Substitutions in a nanobody against an Arthrobacter YlxR family protein

The target is a YlxR family protein from Arthrobacter: MALEWIGLMSLRHQPVRTCIGCRGRDDQANLVRWSAVNHGGVSVAEVDLRRRLMGRGAWLHPRPSCVELALKRKAFNRAFRGAVDTRGVEHWLHTLQEVSTSEPPA

The starting binder is a nanobody, numbered sequentially along its chain: QVQLVESGGGLVQAGGSLRLSCAASGRKLSIYSVGWFRQAPGKEREIVGAIQAYNENTYYADSVRGRVTISRDYAQNTVYLQMNSLKPEDTAVYYCAATRRFPLRSLLRPSDYNYWGQGTQVTVSS

Folding the sequences together gives this model.
Amino acid sequence: MALEWIGLMSLRHQPVRTCIGCRGRDDQANLVRWSAVNHGGVSVAEVDLRRRLMGRGAWLHPRPSCVELALKRKAFNRAFRGAVDTRGVEHWLHTLQEVSTSEPPA
Amino acid sequence: QVQLVESGGGLVQAGGSLRLSCAASGRKLSIYSVGWFRQAPGKEREIVGAIQAYNENTYYADSVRGRVTISRDYAQNTVYLQMNSLKPEDTAVYYCAATRRFPLRSLLRPSDYNYWGQGTQVTVSS
Repeated sequence: MALEWIGLMSLRHQPVRTCIGCRGRDDQANLVRWSAVNHGGVSVAEVDLRRRLMGRGAWLHPRPSCVELALKRKAFNRAFRGAVDTRGVEHWLHTLQEVSTSEPPA
Repeated sequence: QVQLVESGGGLVQAGGSLRLSCAASGRKLSIYSVGWFRQAPGKEREIVGAIQAYNENTYYADSVRGRVTISRDYAQNTVYLQMNSLKPEDTAVYYCAATRRFPLRSLLRPSDYNYWGQGTQVTVSS
């Protein structure tokens, strides 16, 4: 009993973050972290798969609607306090949209 | 879309270790959450653990917690299940499975997964 609850309590103690797309708050386990990484003087948005990249994090639901809002509103520029190349995020949006049609046709 | 192949199963003595591999082709595995499941003869398929898409957050079933680790190798498009301190009760066919579902709470049942490998046998002798 107590050991089972330790596992569940770990999930229940996740920090809450704000999605930069929809502005909704959620456990960080339900969000994907993006960081700005410098490539030859250019700031590039990259997914932080291991949550090890330094600096500010931008948190986003892996849903087309949230990603579209973040891109339209230039939310990455705001989150990272400067111009950032979001081509990686745009690629991710395309990937998310491809899978959204996995249900059987009507 | 994504095809999964498990490998690394075999016969091992109790207390031993094995690393299972789930190699993917067709799509990058990092866009999928991956679950490891096992099924002993005459029993229902049960979760061993899962790792989320787009990050490395993991869940482990209580029966294996502390003895297993799931990790990703992005370059080889592979997910691993490291199993230590193996017991005869761990004897089963082990399956990897993939889904585009993301929250850990949505990754715990076989019905949550769309793509499955064919399985690899693990046999732990006493």

Every structure and outcome here reflects a computed view of the interface, not a laboratory measurement.

Step 1. R100G is predicted to be detrimental to binding relative to the starting design, which is retained. Binder R100, in CDR3, rests against target V99, and with glycine there the complex has no reliable pose. Glycine removes the side chain and frees the backbone, so either lost packing or a floppier loop could be responsible.

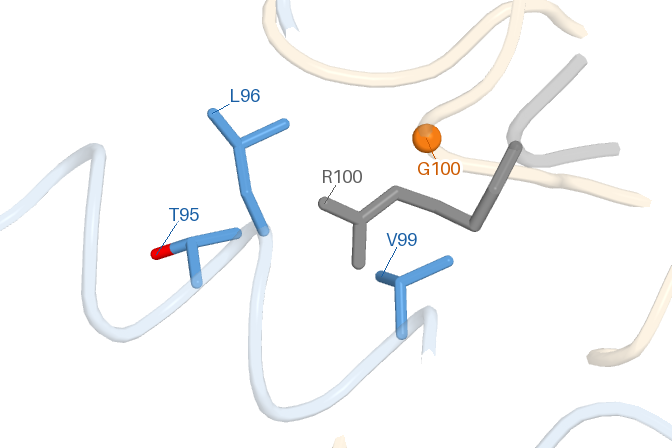
Close-up of binder R100G with target T95, L96 and V99, showing the old side chain in gray, the new one in orange and the target's residues in blue. Throughout, dashed lines are the polar contacts of just the one model drawn; a bond that most other predictions lack is treated as absent in the text.

Step 2. The modeled complex suggests that F102L greatly loosens binding, so the starting design stands. In CDR3, binder F102 lies against target N30, L31, V32 and P62, whereas the leucine variant cannot be placed with confidence. Leucine is also hydrophobic, which implies that this patch needs something more, probably the breadth and flatness of the phenyl ring.

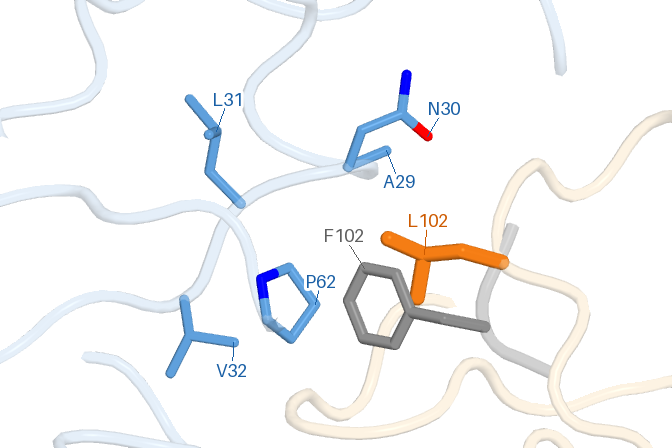
Binder F102L beside target N30, L31, V32 and P62.

Step 3. The call for R27F+Y54V is that predicted binding is far down, and neither substitution is kept. Binder R27, in CDR1, forms a salt bridge with target E98. Binder Y54, in CDR2, nestles among target V32, P62, W92 and L96 and hydrogen-bonds to that tryptophan. The variant, which finds no convincing pose, gives up both a charge pair and a ring in a hydrophobic patch, and their costs cannot be separated.

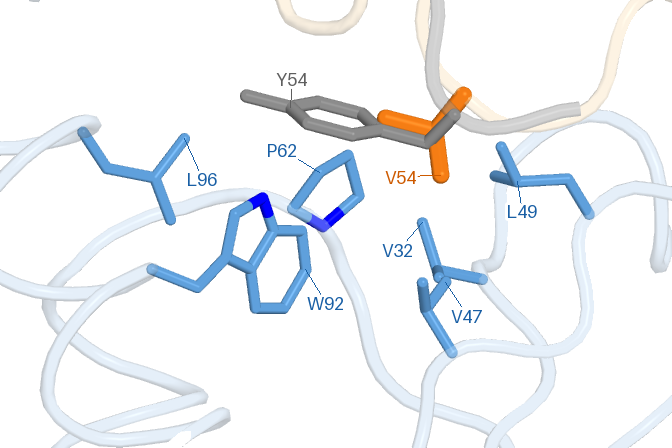
Binder Y54V with target V32, P62, W92 and L96.

Step 4. R100S is flagged as raising predicted affinity, and the variant becomes the best design so far. Serine keeps the arginine's contact with target V99 and adds a hydrogen bond to target E103. A long cationic side chain thus seems unnecessary here. A small hydroxyl group can donate to the nearby carboxylate, something the glycine of step 1 has no side chain to do.

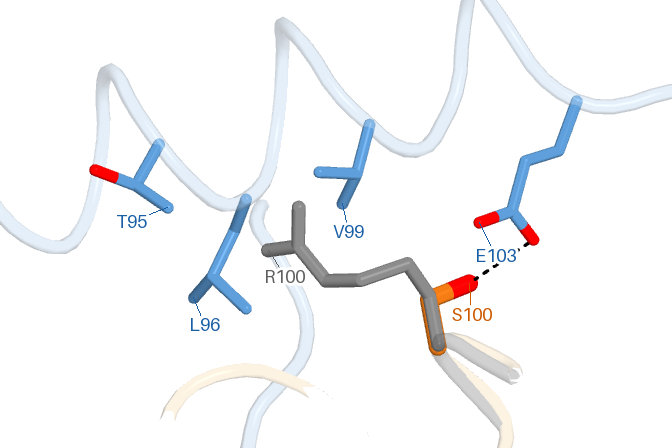
Binder R100S near target V99 and E103.

Step 5. Predicted binding with Y54W+F102P worsens sharply, leaving the R100S design in place. The pair alters both binder rings that meet target V32 and P62, and no trustworthy pose results. Tryptophan enlarges the CDR2 ring, while proline removes the CDR3 aromatic and constrains the backbone. This step alone cannot say which matters more.

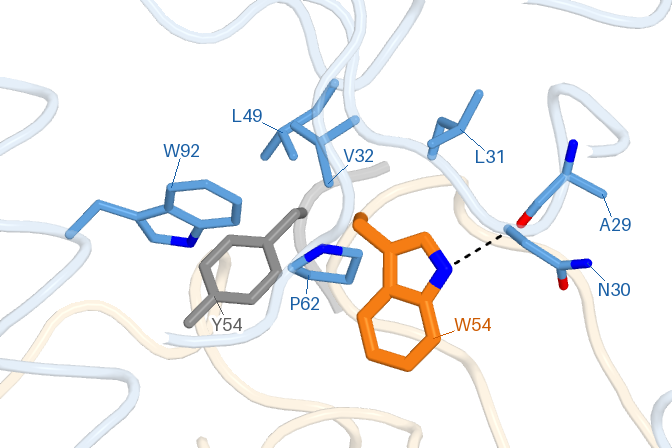
Binder Y54W with target N30, L31, V32, P62 and W92.

Step 6. If we introduce Y54W alone, we expect tighter binding, and it is carried forward with R100S. Tryptophan gives up the tyrosine's hydrogen bond to target W92 and its contact with P62, but still covers V32, W92 and L96 and now reaches T95. Elsewhere, the backbone of binder S100 bonds to target E103, and binder Y115 meets target P104. The larger ring plausibly covers this mostly nonpolar surface more fully. The result also points to F102P as the damaging part of step 5.

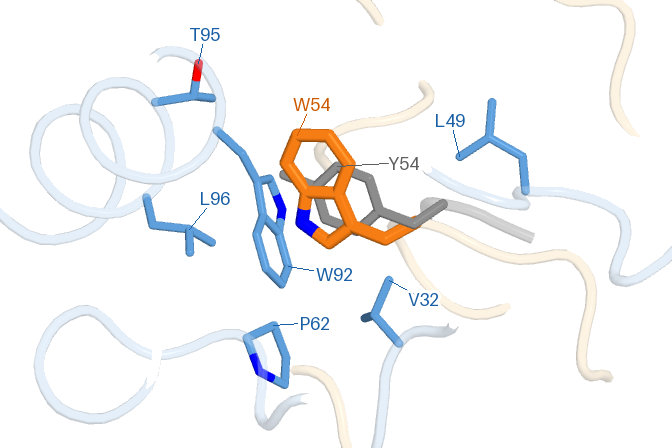
Binder Y54W beside target V32, W92, T95 and L96.

Step 7. R27K+F102Y is predicted to be strongly detrimental relative to the best design so far, and is dropped. Binder K27 hydrogen-bonds to target S102 in place of the arginine's salt bridge with E98. Binder Y102 keeps the phenylalanine's packing and adds a hydrogen bond to the backbone of target L31. Meanwhile, binder Y74 leaves target R50, and binder N114 loses its bond to the backbone of target P104. Both substitutions are conservative, and the contacts neither single one out nor fully explain so large a loss.

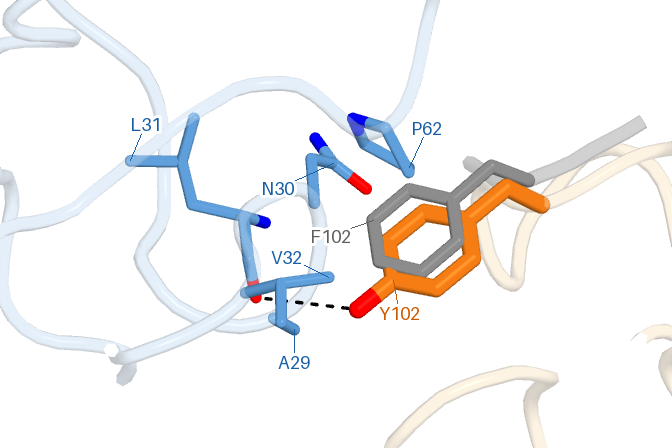
Binder F102Y with target N30, L31, V32 and P62.

Step 8. The modeled complex suggests that N57E loosens binding, so asparagine stays. In CDR2, its hydrogen bond to target R51 becomes a salt bridge, and the glutamate also leans on target A29. Binder W54 gains target P62, and binder N55 bonds to the target backbone at A29 and L31. However, binder E56 loses its backbone pairing with target L49, and binder F102 comes away from target L31 and V32. The attractive new charge pair apparently does not repay what its neighbors give up.

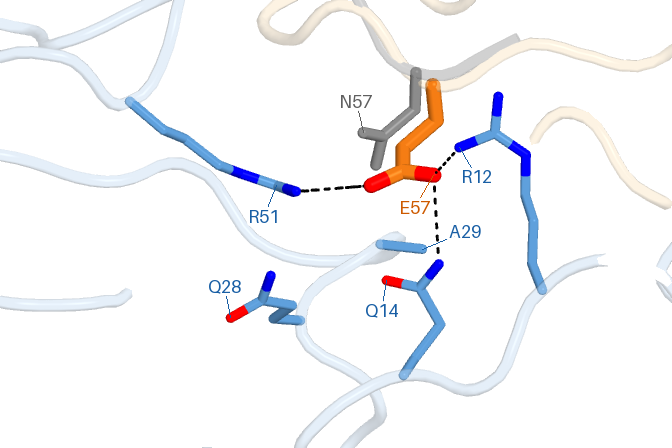
Binder N57E near target Q14, Q28, A29 and R51.

Step 9. For R27M+R105F, the computed verdict is that binding is far down, and the pair is discarded. Methionine cannot reproduce the salt bridge from binder R27 to target E98, while binder R105, in CDR3, only grazes target N30 to begin with. The variant has no dependable pose. The lost bridge is a plausible cause, but exchanging a lightly engaged arginine for a hydrophobic ring may carry its own cost.

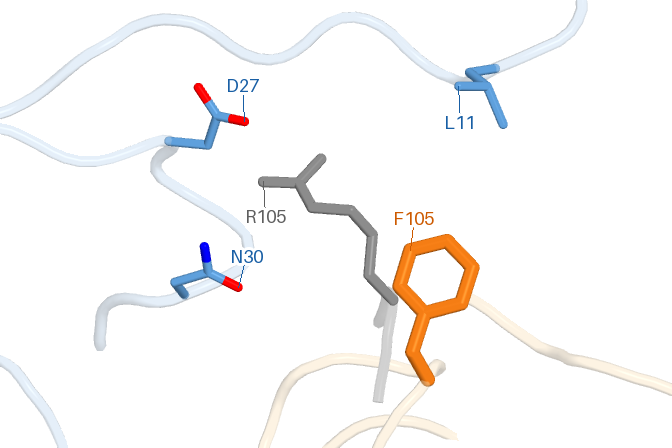
Binder R105F with target L11, D27 and N30.

Step 10. E56Q+N57M is flagged for a large fall in predicted affinity and is not adopted. Binder E56 pairs backbone to backbone with target L49 and lies along target R50, forming a salt bridge, while binder N57 hydrogen-bonds to target R51. With both replaced, the binder's placement becomes uncertain. Glutamine lacks the charge and methionine the amide, so together they probably suit this basic target loop less well.

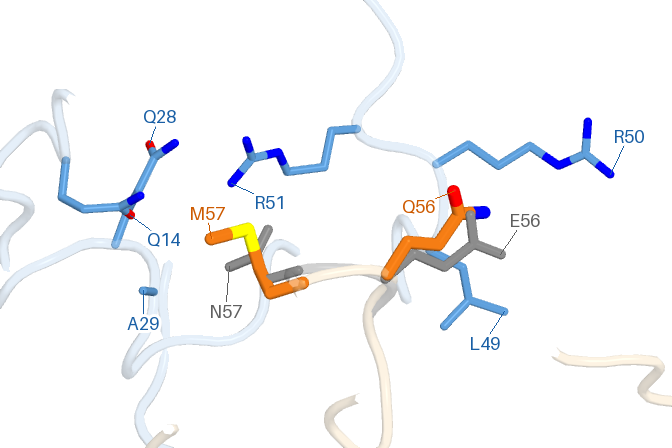
Binder E56Q+N57M beside target A29, L49, R50 and R51.

Step 11. Modeled binding with N57V+P103D worsens greatly, and the best design so far is unchanged. Valine merely brushes target R51, where asparagine makes a hydrogen bond. In CDR3, binder P103 lightly touches target N30, but aspartate finds no lasting partner, and binder N114 also loses contact with target E103. The missing bond, an unpaired charge or an altered loop shape could each contribute.

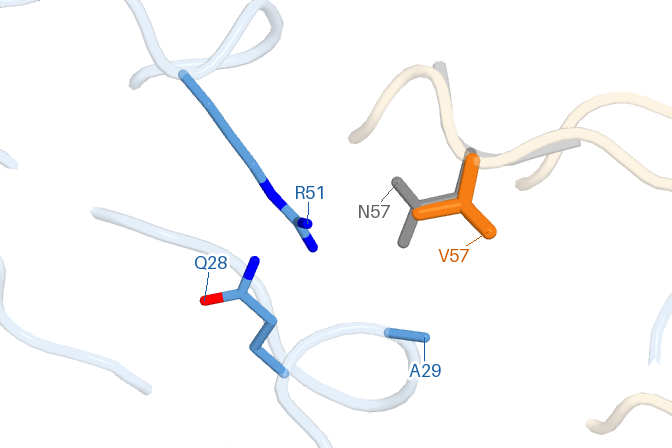
Binder N57V with target Q28, A29 and R51.

Step 12. If we introduce P103G, the prediction is looser binding, so the substitution is set aside. Glycine skims target A29 and N30, much as proline skims N30, and the clearer changes lie elsewhere in CDR3. Binder R105 gains target L11, but the backbone bond from binder S100 to target E103 disappears, as does the packing of binder N114 and Y115 against target E103 and P104. Proline may therefore act more through loop shape than through direct contact.

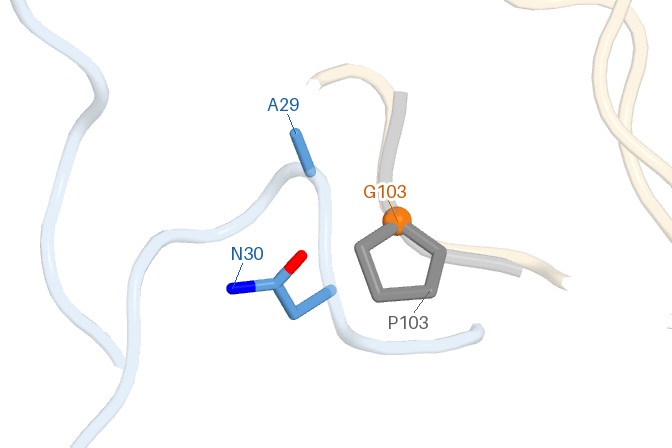
Binder P103G near target A29 and N30.

Step 13. N57V+F102L is expected to be highly detrimental to binding and is rejected. The binder shifts on the target, with V57 lying against target M9 and A29 instead of bonding to R51. Binder L102 retains only target P62 from the phenylalanine's patch. New hydrogen bonds from binder N55 to the backbone of target L31, and from binder T99 to target E103, apparently fail to compensate. The result agrees with step 2, although valine may share the blame.

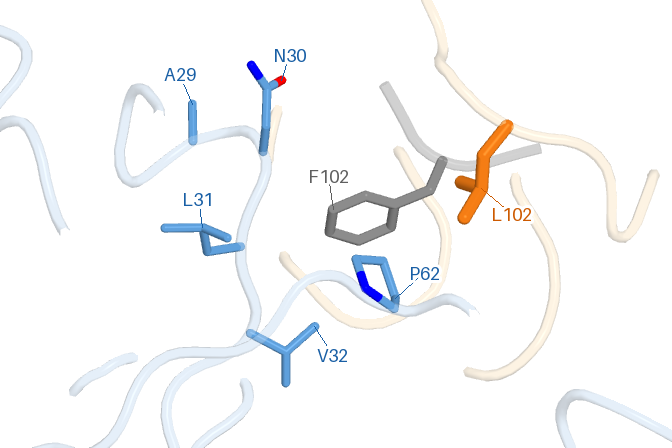
Binder F102L with target A29, N30, L31, V32 and P62.

Step 14. The modeled complex suggests that S100N+Y115W loosens binding by a wide margin, and neither is carried forward. Binder N100 still touches target V99 and bonds to its backbone, but forfeits the serine's hydrogen bonds to target E103. At the end of CDR3, binder W115 rests on target P105, whereas tyrosine covers E103 and P104. Binder N114 lets go of those same residues. The common thread appears to be a retreat from target E103 and P104, which cannot be assigned to either substitution alone.

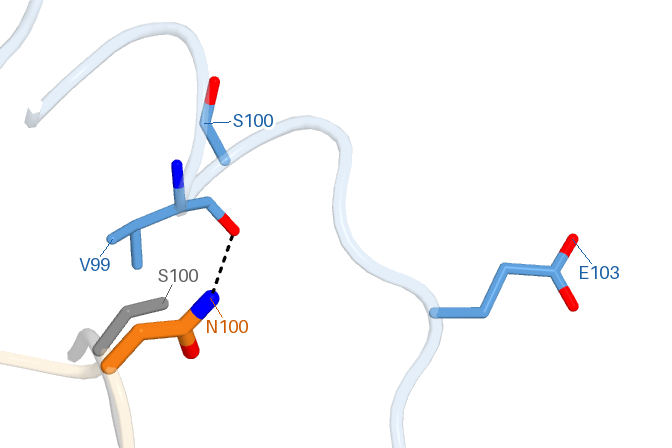
Binder S100N beside the target's V99, S100 and E103.

Step 15. The call for N57F+P103G is that predicted binding is up, and both join R100S and Y54W in the best design so far. Binder F57 trades the hydrogen bond to target R51 for packing against Q14 and A29, while binder G103 stays at the fringe of target N30. In CDR1, R27 gains a hydrogen bond to target S102 and a salt bridge with target E103, to which binder Y32 also bonds. Binder I31 leaves target T95, binder Y74 leaves target R50, and binder E56 loses its backbone bond to target L49. Since P103G alone is unfavorable in step 12, the gain probably comes from the phenylalanine, either by itself or helped by a more flexible CDR3.

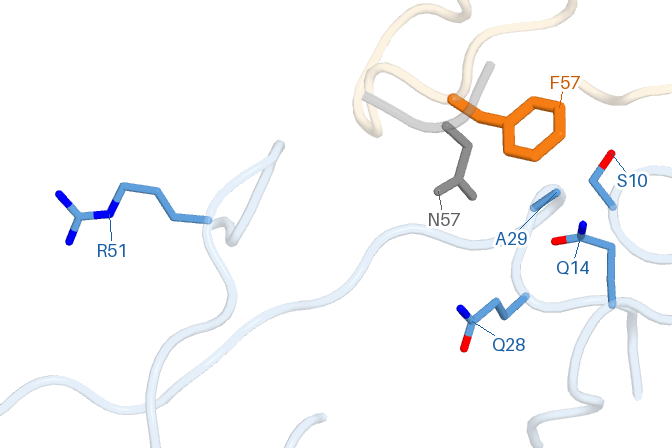
Binder N57F with target Q14, Q28, A29 and R51.

Step 16. E56W+F57Y is flagged for a steep drop in predicted affinity, so the design from step 15 stands. Binder W56 still lies against target L49 and R50 but cannot form the glutamate's salt bridge. Binder Y57 extends the ring's packing to target Q28 and hydrogen-bonds to Q14 and Q28. Binder L104, however, loses its contact with target A29 and its backbone bond to target N30. These losses and the missing charge pair may outweigh the new hydrogen bonds, whose polar groups must first shed water.

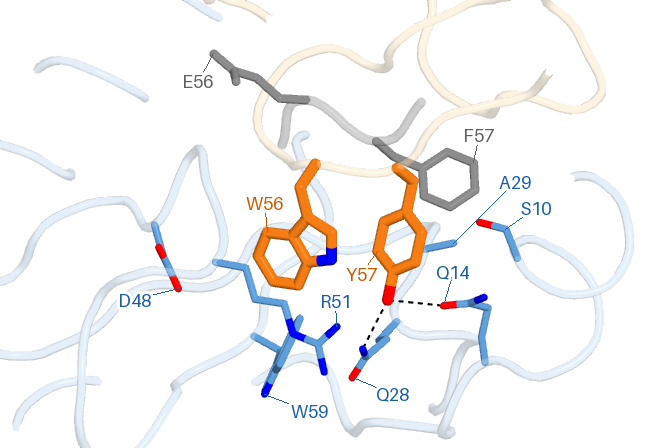
Binder E56W+F57Y near target Q14, Q28, A29 and R51.

Step 17. Computed binding with R27S+N55L worsens severely, and the pair is left behind. By now binder R27 forms salt bridges with target E98 and E103 and bonds to S102, while binder N55, in CDR2, bonds to the target backbone at A29 and L31. The variant yields no credible pose. Serine lacks the arginine's reach and charge, and leucine's side chain cannot hydrogen-bond, so either substitution could account for the loss.

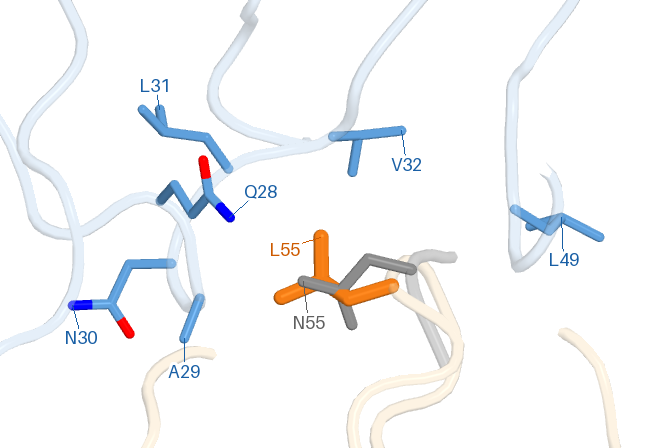
Binder N55L, laid onto the earlier design's pose, with target A29, N30, L31 and V32.

Step 18. If we introduce Y32K, we expect much looser binding, and tyrosine is retained. Binder Y32, in CDR1, both lies against target E103 and hydrogen-bonds to it, whereas the lysine variant has no well-defined placement. A positive charge might seem a natural partner for glutamate, but a flexible lysine probably cannot replace a rigid ring that supplies a packing surface and positions a hydroxyl.

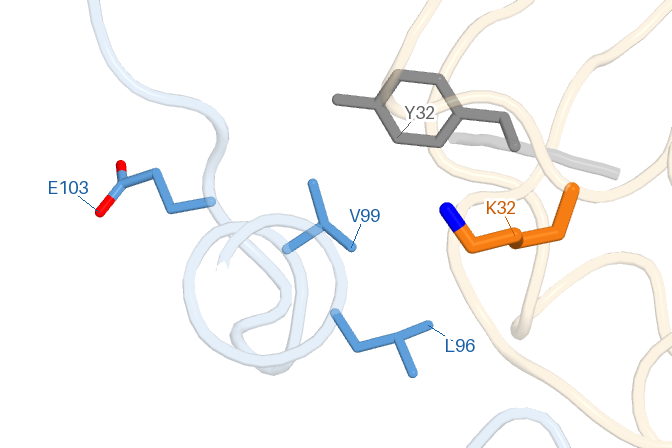
Binder Y32K with target L96, V99 and E103.

The best design overall comes from step 15, carries Y54W+N57F+R100S+P103G, and is predicted to bind far better than the starting nanobody, with a confidently modeled interface.

Its sequence is: QVQLVESGGGLVQAGGSLRLSCAASGRKLSIYSVGWFRQAPGKEREIVGAIQAWNEFTYYADSVRGRVTISRDYAQNTVYLQMNSLKPEDTAVYYCAATSRFGLRSLLRPSDYNYWGQGTQVTVSS

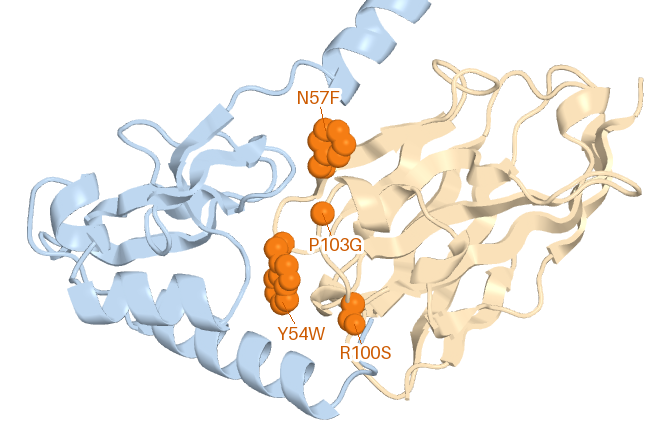
The whole final complex, with the target in pale blue, the binder in pale orange and the side chains that differ from the start as orange spheres.

The predictions favor a binder built around aromatic side chains. Tryptophan at binder position 54 covers target V32, P62, W92, T95 and L96. Phenylalanine at binder position 102 meets target N30 and P62, and another at position 57, tested only alongside G103, lies against target Q14 and A29.

Around these rings, the predictions favor well-matched polar groups. Binder R27 pairs with target E98 and E103, and binder Y32, S100 and Y115 gather around that same E103. Serine is preferred to arginine or glycine at position 100, although its hydrogen bonds give way to simple packing in the final complex. On the CDR2 side, binder E56 offers a negative charge to target R50, while the amides of binder Q52 and N55 engage the target backbone around A29. The evidence for R27, N55, E56 and Y115 comes only from contacts and paired substitutions, and Q52 is never varied.

The predictions argue against leucine or proline at binder position 102, lysine at 32 and glycine at 100 and, less conclusively, against replacing the arginine at 27 or the glutamate at 56. They also disfavor gaining a local hydrogen bond or salt bridge at the expense of contacts in the neighboring loops.